User: A tryptophan lies amid the helices of this site on a bacterial PIN-domain toxin from a toxin-antitoxin system. I have an 89-residue minibinder for it.

Target: MIDLVLDANVALDWFLPSEVGIAYSAPLADAVSKGQVRFHVPLHFDVEVCGQLVKTHRRKPEPYSKKWLDTCLDTLDVLPVDTHAIGVNFKVLGDLASAYGLTVYDVPYFHLARMLGIPIASRDRGIIAACKSWNMVHWQPSV

Starting binder: MRRRGGYKMSERRERMKEKVKKKGKDSVRRIVRSVDDEEERYAKIFNLAIELLEEELEDDSFSVLEALPFMEYFIEIDREEEAERRRRR

Computed backbone of the complex, before any changes:
């Protein structure tokens, strides 16, 4: 059992596959199917992922049909995810964004990984760089 | 078919994988040959992988995550077909 912070971009790779995204994210999905991983996310993860899926369906109902959307949302509903409130005020959020070199949208993911002392799964270059600067583990697929 | 006894779970799983890959291969090639836009191709291939997996699992609910290994395989076929198209001009 491995605990990981899950960035929205990795979850979106499962549903909106690309060559690069699937190479990183598919091994993690295999670990989920085998019950080998538990995810940790900030509060806005649900809105961020679901919002992108709904937006995609509305923009292109073909091939992103209602069935596609419902299948993706059903998968999200059963993911092994613990959701965390980070509990920071606006000034602290801004200060953390500056300290980490991240957008405010990425701060809760990286900060959560630091507070829990666990790896983060992300393809975001800013998060990868922050992991190096702060000695946090960026999760990598095994070879 | 899934209710047949006599075989190990790992062997049944491998037969299911090969069946999905086999059934999907020609369909993926048709998509690549008829759809120029890469994003649209991958979305159609994704829907195909879901459909094929649903057929093998019957009434079982399943997650998108179970389809991703087939997406990786099908994306490889897409790349091979796209490279061949560029050579043929």
């Amino acid at each position: 059992m491995i605990d990981l912070v899950l960035d929205a971009n990795v979850a979106l790779d499962w549903f909106l596959p690309s060559e690069v995204g699937i190479a990183y994210s598919a091994p993690l999905a295999d670990a989920v199917s085998k019950g080998q991983v538990r995810f940790h996310v900030p509060l806005h993860f649900d809105v961020e992922v679901c919002g992108q899926l709904v937006k995609t369906h509305r923009r292109k109902p073909e091939p992103y049909s209602k069935k596609w959307l419902d299948t993706c949302l059903d998968t999200l509903d059963v993911l092994p995810v613990d959701t965390h409130a980070i509990g920071v005020n606006f000034k602290v959020l801004g200060d953390l964004a500056s300290a980490y070199g991240l957008t405010v949208y990425d701060v809760p993911y990286f900060h959560l990984a630091r507070m829990l002392g666990i790896p983060i799964a992300s393809r975001d270059r800013g998060i990868i760089a922050a992991c190096k600067s702060w000695n946090m583990v960026h999760w990598q697929p095994s070879v | 078919m899934r209710r047949r006894g006599g075989y190990k779970m790992s062997e049944r799983r491998e037969r299911m994988k090969e069946k999905v890959k086999k059934k999907g291969k020609d369909s993926v090639r048709r998509i690549v040959r008829s759809v120029d836009d890469e994003e649209e191709r991958y979305a159609k291939i994704f829907n195909l992988a879901i459909e094929l997996l649903e057929e093998e699992l019957e009434d079982d609910s399943f997650s998108v995550l179970e389809a991703l290994p087939f997406m990786e395989y099908f994306i490889e076929i897409d790349r091979e077909e796209e490279a061949e198209r560029r050579r043929r001009r």

Expert: All structures and binding changes here come from computation, not measurement. Each mutant is compared with the parent, the best binder so far.

User: Binder Glu40 grazes target Pro63, and Phe46 rests against target Phe15, Pro17 and Trp68. How does Glu40→Arg + Phe46→Tyr alter the predicted interaction?

Expert: It is diminished, and no reliable placement emerges. Tyrosine's hydroxyl may crowd that nonpolar patch, though the arginine could also be responsible.

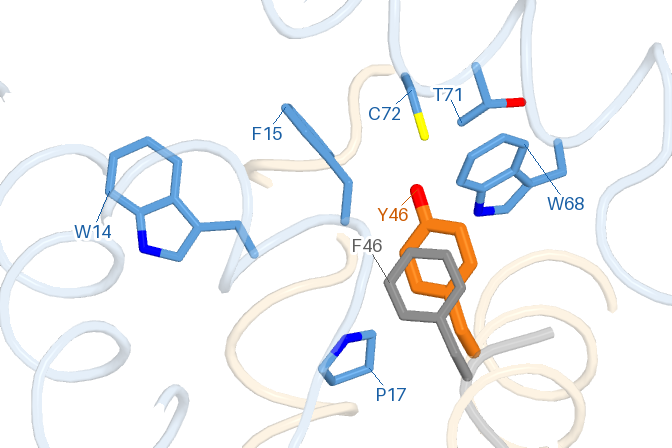
Phe46→Tyr near target Phe15, Pro17 and Trp68, with the old side chain gray, the new orange and target residues blue. In every panel, a dashed line is a polar contact in that particular model; the discussion ignores those that don't recur across predictions.

User: Binder Leu65 contacts target Trp14, Ala29, Val32 and Thr75; Leu68 contacts target Trp14, Ile22 and Ala26. Does Leu65→Val + Leu68→Trp push predicted affinity up or down?

Expert: Down, with the docking uncertain. Valine may underfill its space, or tryptophan overfill its own.

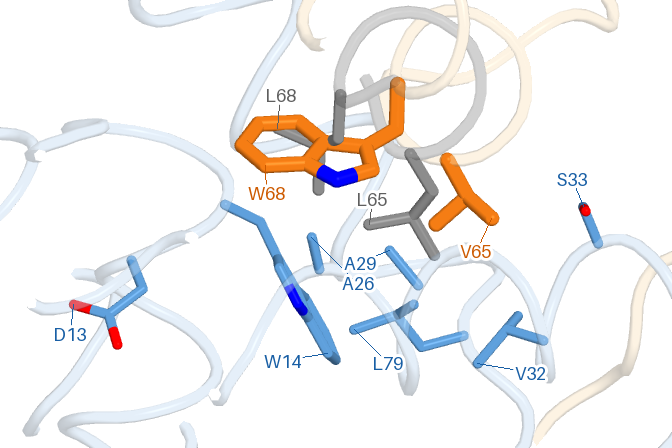
Leu65→Val + Leu68→Trp near target Trp14, Ala26 and Val32.

User: Binder Arg13 has no stable contact, while Glu39 hydrogen-bonds to target Tyr64. Is Arg13→Lys + Glu39→Ile harmful or helpful?

Expert: Harmful, the prediction suggests, and the binder's position becomes unclear. Isoleucine cannot make that hydrogen bond, which may contribute.

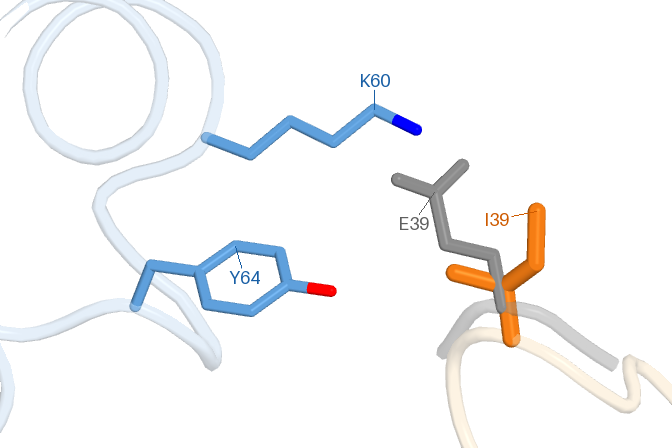
Glu39→Ile near target Lys60 and Tyr64.

User: Binder Lys44 skims target Pro63, and Leu65 sits by target Trp14 and Val32. How does modelled binding shift with Lys44→Arg + Leu65→Phe?

Expert: Upward, making this the parent. Arg44 settles against Pro63, Phe65 additionally reaches target Leu79, and binder Phe46 gains target Cys72. Either mutation could help by improving packing.

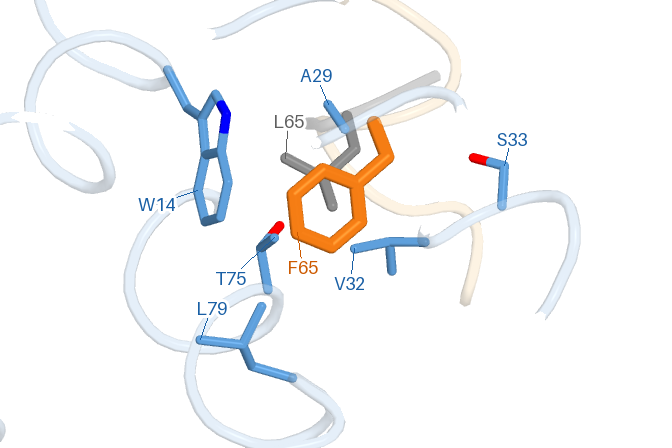
Leu65→Phe among target Trp14, Val32 and Leu79.

User: Binder Tyr42 leans on target Ser18, and loop residue Ser63 brushes target Thr75. What does Tyr42→Asn + Ser63→Lys do to the interaction?

Expert: It is predicted to strengthen, so both carry forward. Asn42 hydrogen-bonds to the backbone of target Pro17, a plausible benefit, while Lys63 only grazes target Thr71. The binder's loop gains target Val32 and Val78, although binder Val64 loses a backbone hydrogen bond.

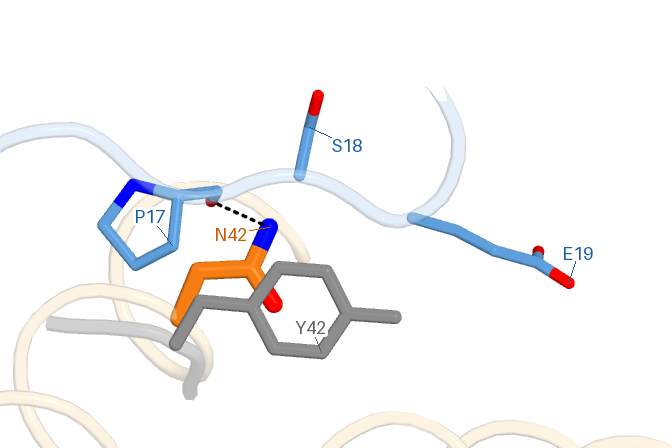
Tyr42→Asn beside target Pro17, Ser18 and Glu19.

User: Binder Glu72 touches target Ile22, and Ile75 spans target Pro17, Ser18 and Glu19. Which way does Glu72→Ile + Ile75→Val move expected affinity?

Expert: Sharply down. Ile72 retains Ile22, but Val75 keeps only Glu19, and binder Phe46 loses target Phe15. The shorter valine may leave a gap.

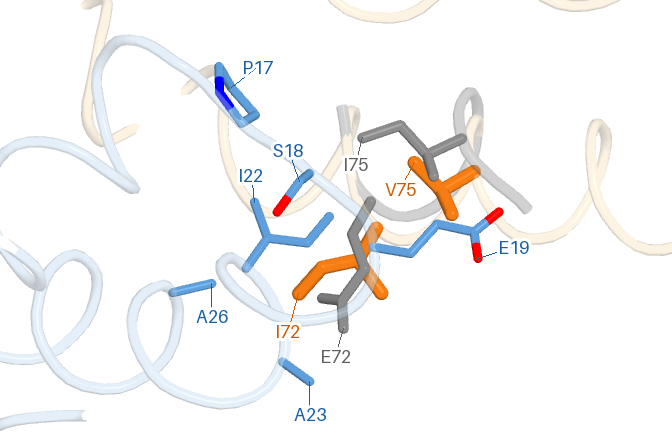
Glu72→Ile + Ile75→Val near target Pro17, Glu19 and Ile22.

User: Binder Glu39 now engages target Arg59 and Tyr64, Glu54 pairs with target Lys67, and Ser61 touches target Val78. Does Glu39→His + Glu54→Lys + Ser61→Phe hurt or help?

Expert: It hurts badly in the prediction, leaving no trustworthy arrangement. Two salt bridges lose their acids, and Lys54 could repel Lys67, but the effects cannot be separated.

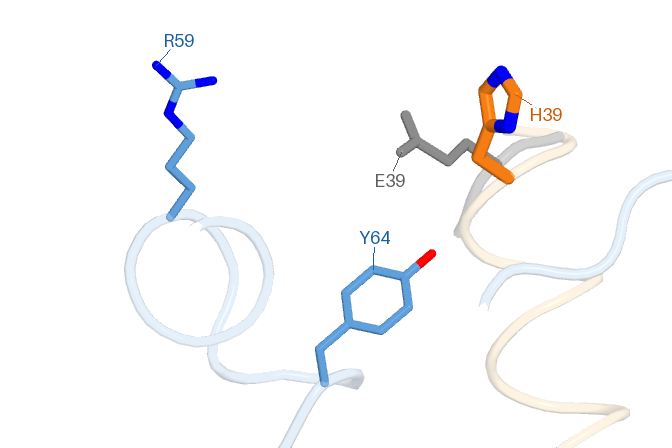
Glu39→His near target Arg59 and Tyr64.

User: Binder Glu54 pairs with target Lys67, Leu68 meets target Trp14, Ile22 and Ala29, and Glu72 shares Ile22. How does binding respond to Glu54→Trp + Leu68→Lys + Glu72→Val?

Expert: It is predicted to fall steeply, without a dependable docking. Losing the salt bridge and putting charge into a hydrophobic patch are both plausible costs.

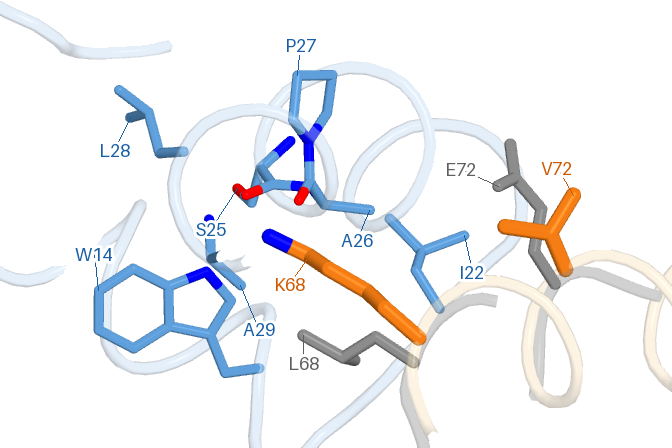
Leu68→Lys + Glu72→Val, overlaid on the parent's pose, near target Trp14, Ile22 and Ala29.

User: Binder Phe46 contacts target Phe15, Pro17, Trp68 and Cys72, and Phe65 extends to target Leu79. How does Phe46→Gly + Phe65→Leu change the modelled interaction?

Expert: It is greatly diminished. Gly46 scarcely reaches Pro17, and Leu65 loses Leu79. Removing both rings probably hollows out the interface, and glycine may also loosen the helix.

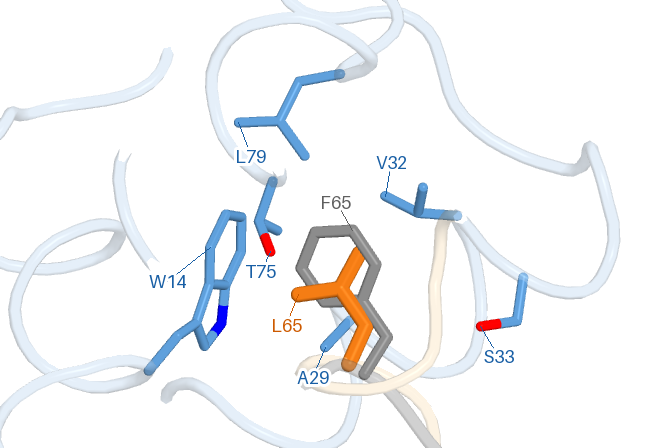
Phe65→Leu among target Trp14, Val32 and Leu79.

User: With binder Phe46 by target Phe15 and Trp68, and Leu68 by target Trp14, does Phe46→His + Leu68→Ala raise or lower predicted affinity?

Expert: Neither, it seems, so the parent stays. His46 keeps target Phe15 and Pro17 and hydrogen-bonds to Trp14's backbone, while Ala68 touches only target Ala26. The new bond may offset lost packing.

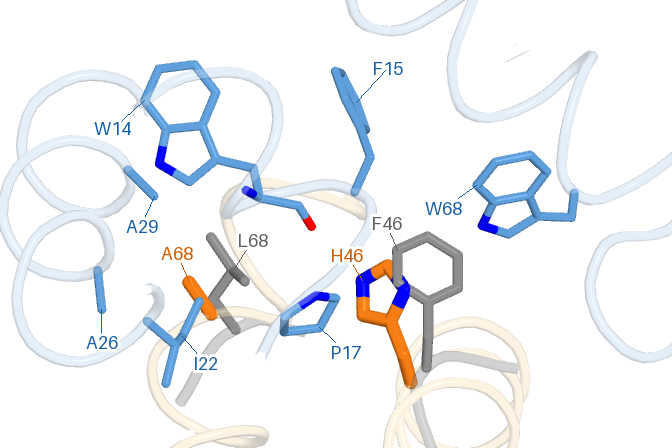
Phe46→His + Leu68→Ala near target Trp14, Phe15 and Ala26.

User: Binder Ser34 and Glu58 lack stable contacts; Leu68 meets target Trp14, Ile22 and Ala29. Is Ser34→Thr + Glu58→Gly + Leu68→Ile harmful or helpful?

Expert: Helpful, by prediction, and this becomes the parent. Ile68 keeps those partners and adds target Ala26, suggesting a snugger fit. Thr34 and Gly58 stay off the target but could act indirectly.

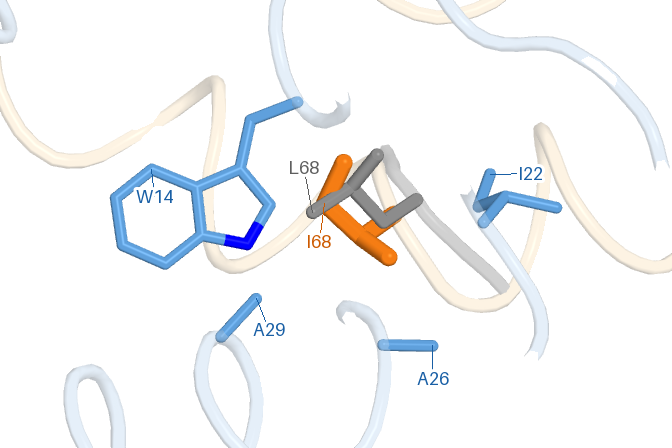
Leu68→Ile among target Trp14, Ile22, Ala26 and Ala29.

User: Binder Glu51 has no lasting partner, and Met71 lightly brushes target Trp14, Pro17 and Ile22. How does computed binding shift with Glu51→Asp + Met71→Ile?

Expert: Upward, and both are kept. Asp51 forms a salt bridge with target Lys67, and Ile71 sits against Pro17. These gains apparently outweigh binder Glu39 losing target Arg59 and Tyr64, and binder Ile75 losing Ile22.

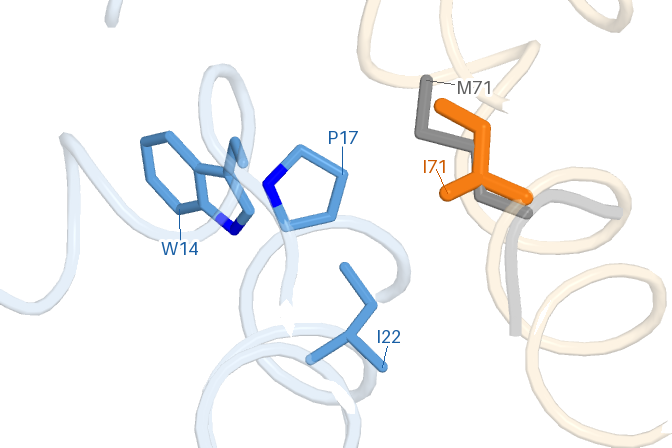
Met71→Ile near target Trp14, Pro17 and Ile22.

User: Binder Arg79 forms a salt bridge with target Glu19, while Arg85 has no regular contact. How does Arg79→Lys + Arg85→Leu affect the predicted interaction?

Expert: It is essentially unaltered, and the parent stands. Lys79 hardly reaches Glu19 and Leu85 stays free, so that bridge looks dispensable.

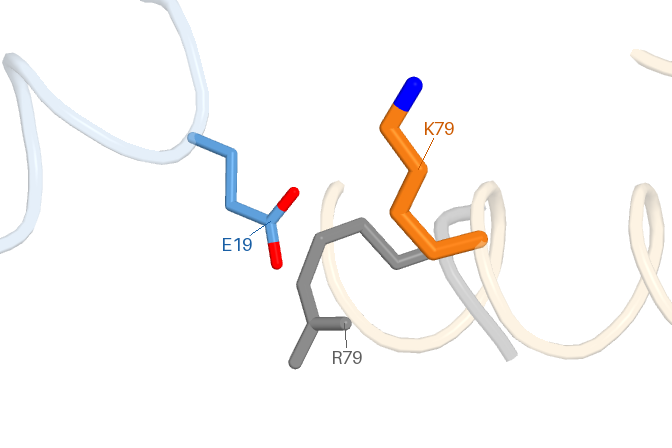
Arg79→Lys beside target Glu19.

User: Binder Lys17 is off the interface, and Glu72 touches target Ile22. Does Lys17→Ala + Glu72→Lys push expected affinity up or down?

Expert: Neither way, so neither is kept. Lys72 still touches Ile22, suggesting that this contact depends little on charge.

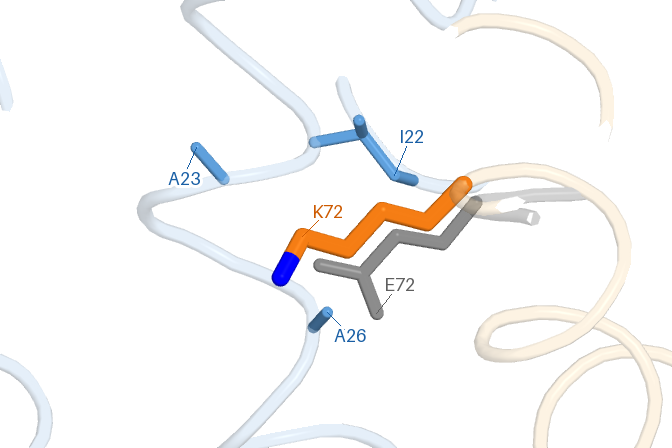
Glu72→Lys near target Ile22, Ala23 and Ala26.

User: Binder Arg13 and Lys22, in the first helix, have no consistent target partners. Does Arg13→Val + Lys22→Glu harm or help?

Expert: Neither, in the prediction, and the parent remains. The replacements also stay clear of the target, which probably explains it.

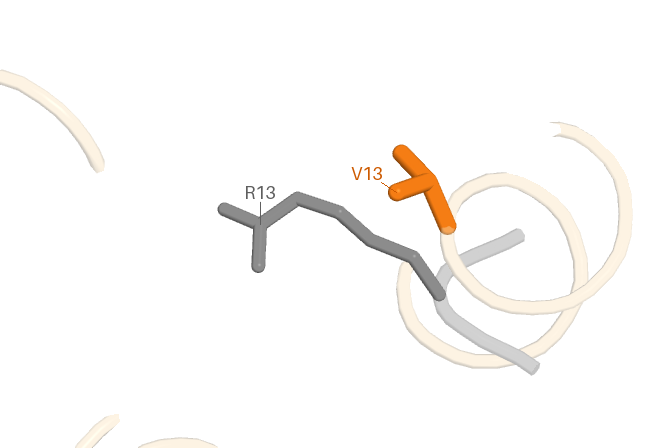
Arg13→Val, with no target residue close enough to draw.

User: Binder Lys63 now contacts target Asp74, Thr75 and Val78. Val64 meets target Phe15, Thr71 and Thr75, its backbone again hydrogen-bonded to Thr75. Does Lys63→Pro + Val64→Ala shift modelled binding?

Expert: Not appreciably, so the parent holds. Pro63 loses Asp74, and Ala64 keeps only Thr75, including the backbone bond. New contacts from the binder's N-terminus to target Asp82, Thr83 and His84 might compensate.

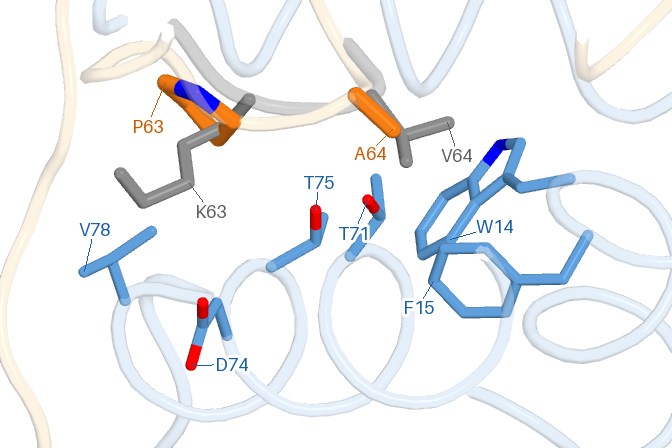
Lys63→Pro + Val64→Ala near target Phe15, Thr75 and Val78.

User: Binder Ser61 currently lacks a stable contact, and Glu72 rests on target Ile22. How does Ser61→Lys + Glu72→Lys alter the predicted interaction?

Expert: It stays about level, and the mutant is not adopted. Lys61 reaches target Asp74 and Val78, and Lys72 keeps Ile22. Why the added contacts bring no gain is unclear.

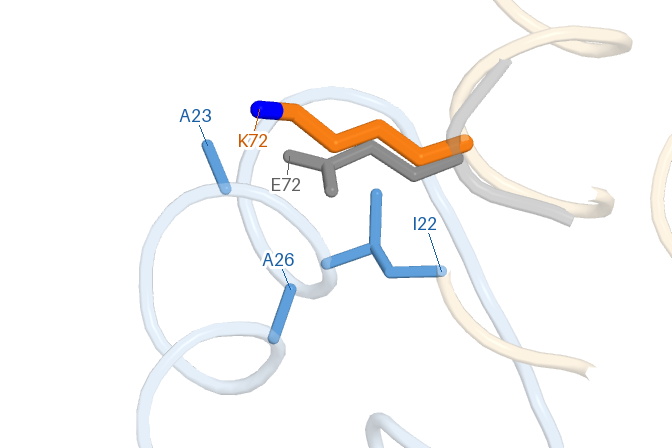
Glu72→Lys beside target Ile22 and Ala26.

User: Which design comes out best, and what does this target want?

Expert: The best carries Ser34→Thr + Tyr42→Asn + Lys44→Arg + Glu51→Asp + Glu58→Gly + Ser63→Lys + Leu65→Phe + Leu68→Ile + Met71→Ile. It is predicted to bind far better than the start, with a confidently modelled interface.

Final binder: MRRRGGYKMSERRERMKEKVKKKGKDSVRRIVRTVDDEEERNARIFNLAIDLLEEELGDDSFKVFEAIPFIEYFIEIDREEEAERRRRR

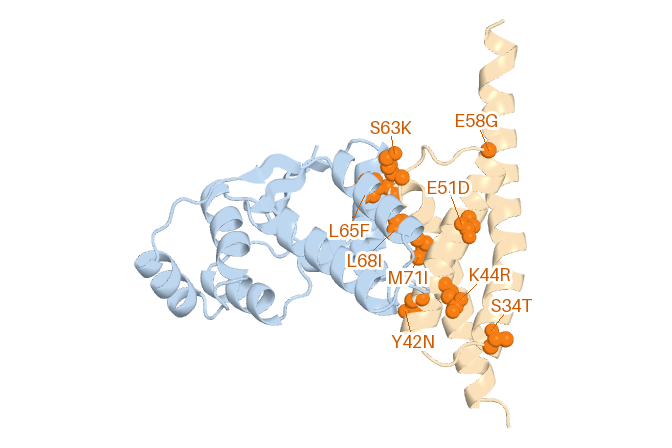
The final complex, target pale blue and binder pale orange, with changed side chains as orange spheres.

The predictions favor a hydrophobic core on the binder's second and third helices. That means a ring at binder position 46 against target Phe15 and Pro17, phenylalanine at 65 between target Trp14 and Leu79, and isoleucines at 68, 71 and 75 along target Trp14, Pro17, Glu19 and Ile22. Around it, they favor binder Asn42 at target Pro17's backbone, Arg44 by target Glu62 and Pro63, and acids at 51 and 54 facing target Lys67. Binder positions 72 and 79 tolerate lysine.

Because mutations come in groups, the warnings are inferences: avoid glycine or tyrosine at binder position 46, valine at 65 or 75, tryptophan or lysine at 68, and losing the acid at 54.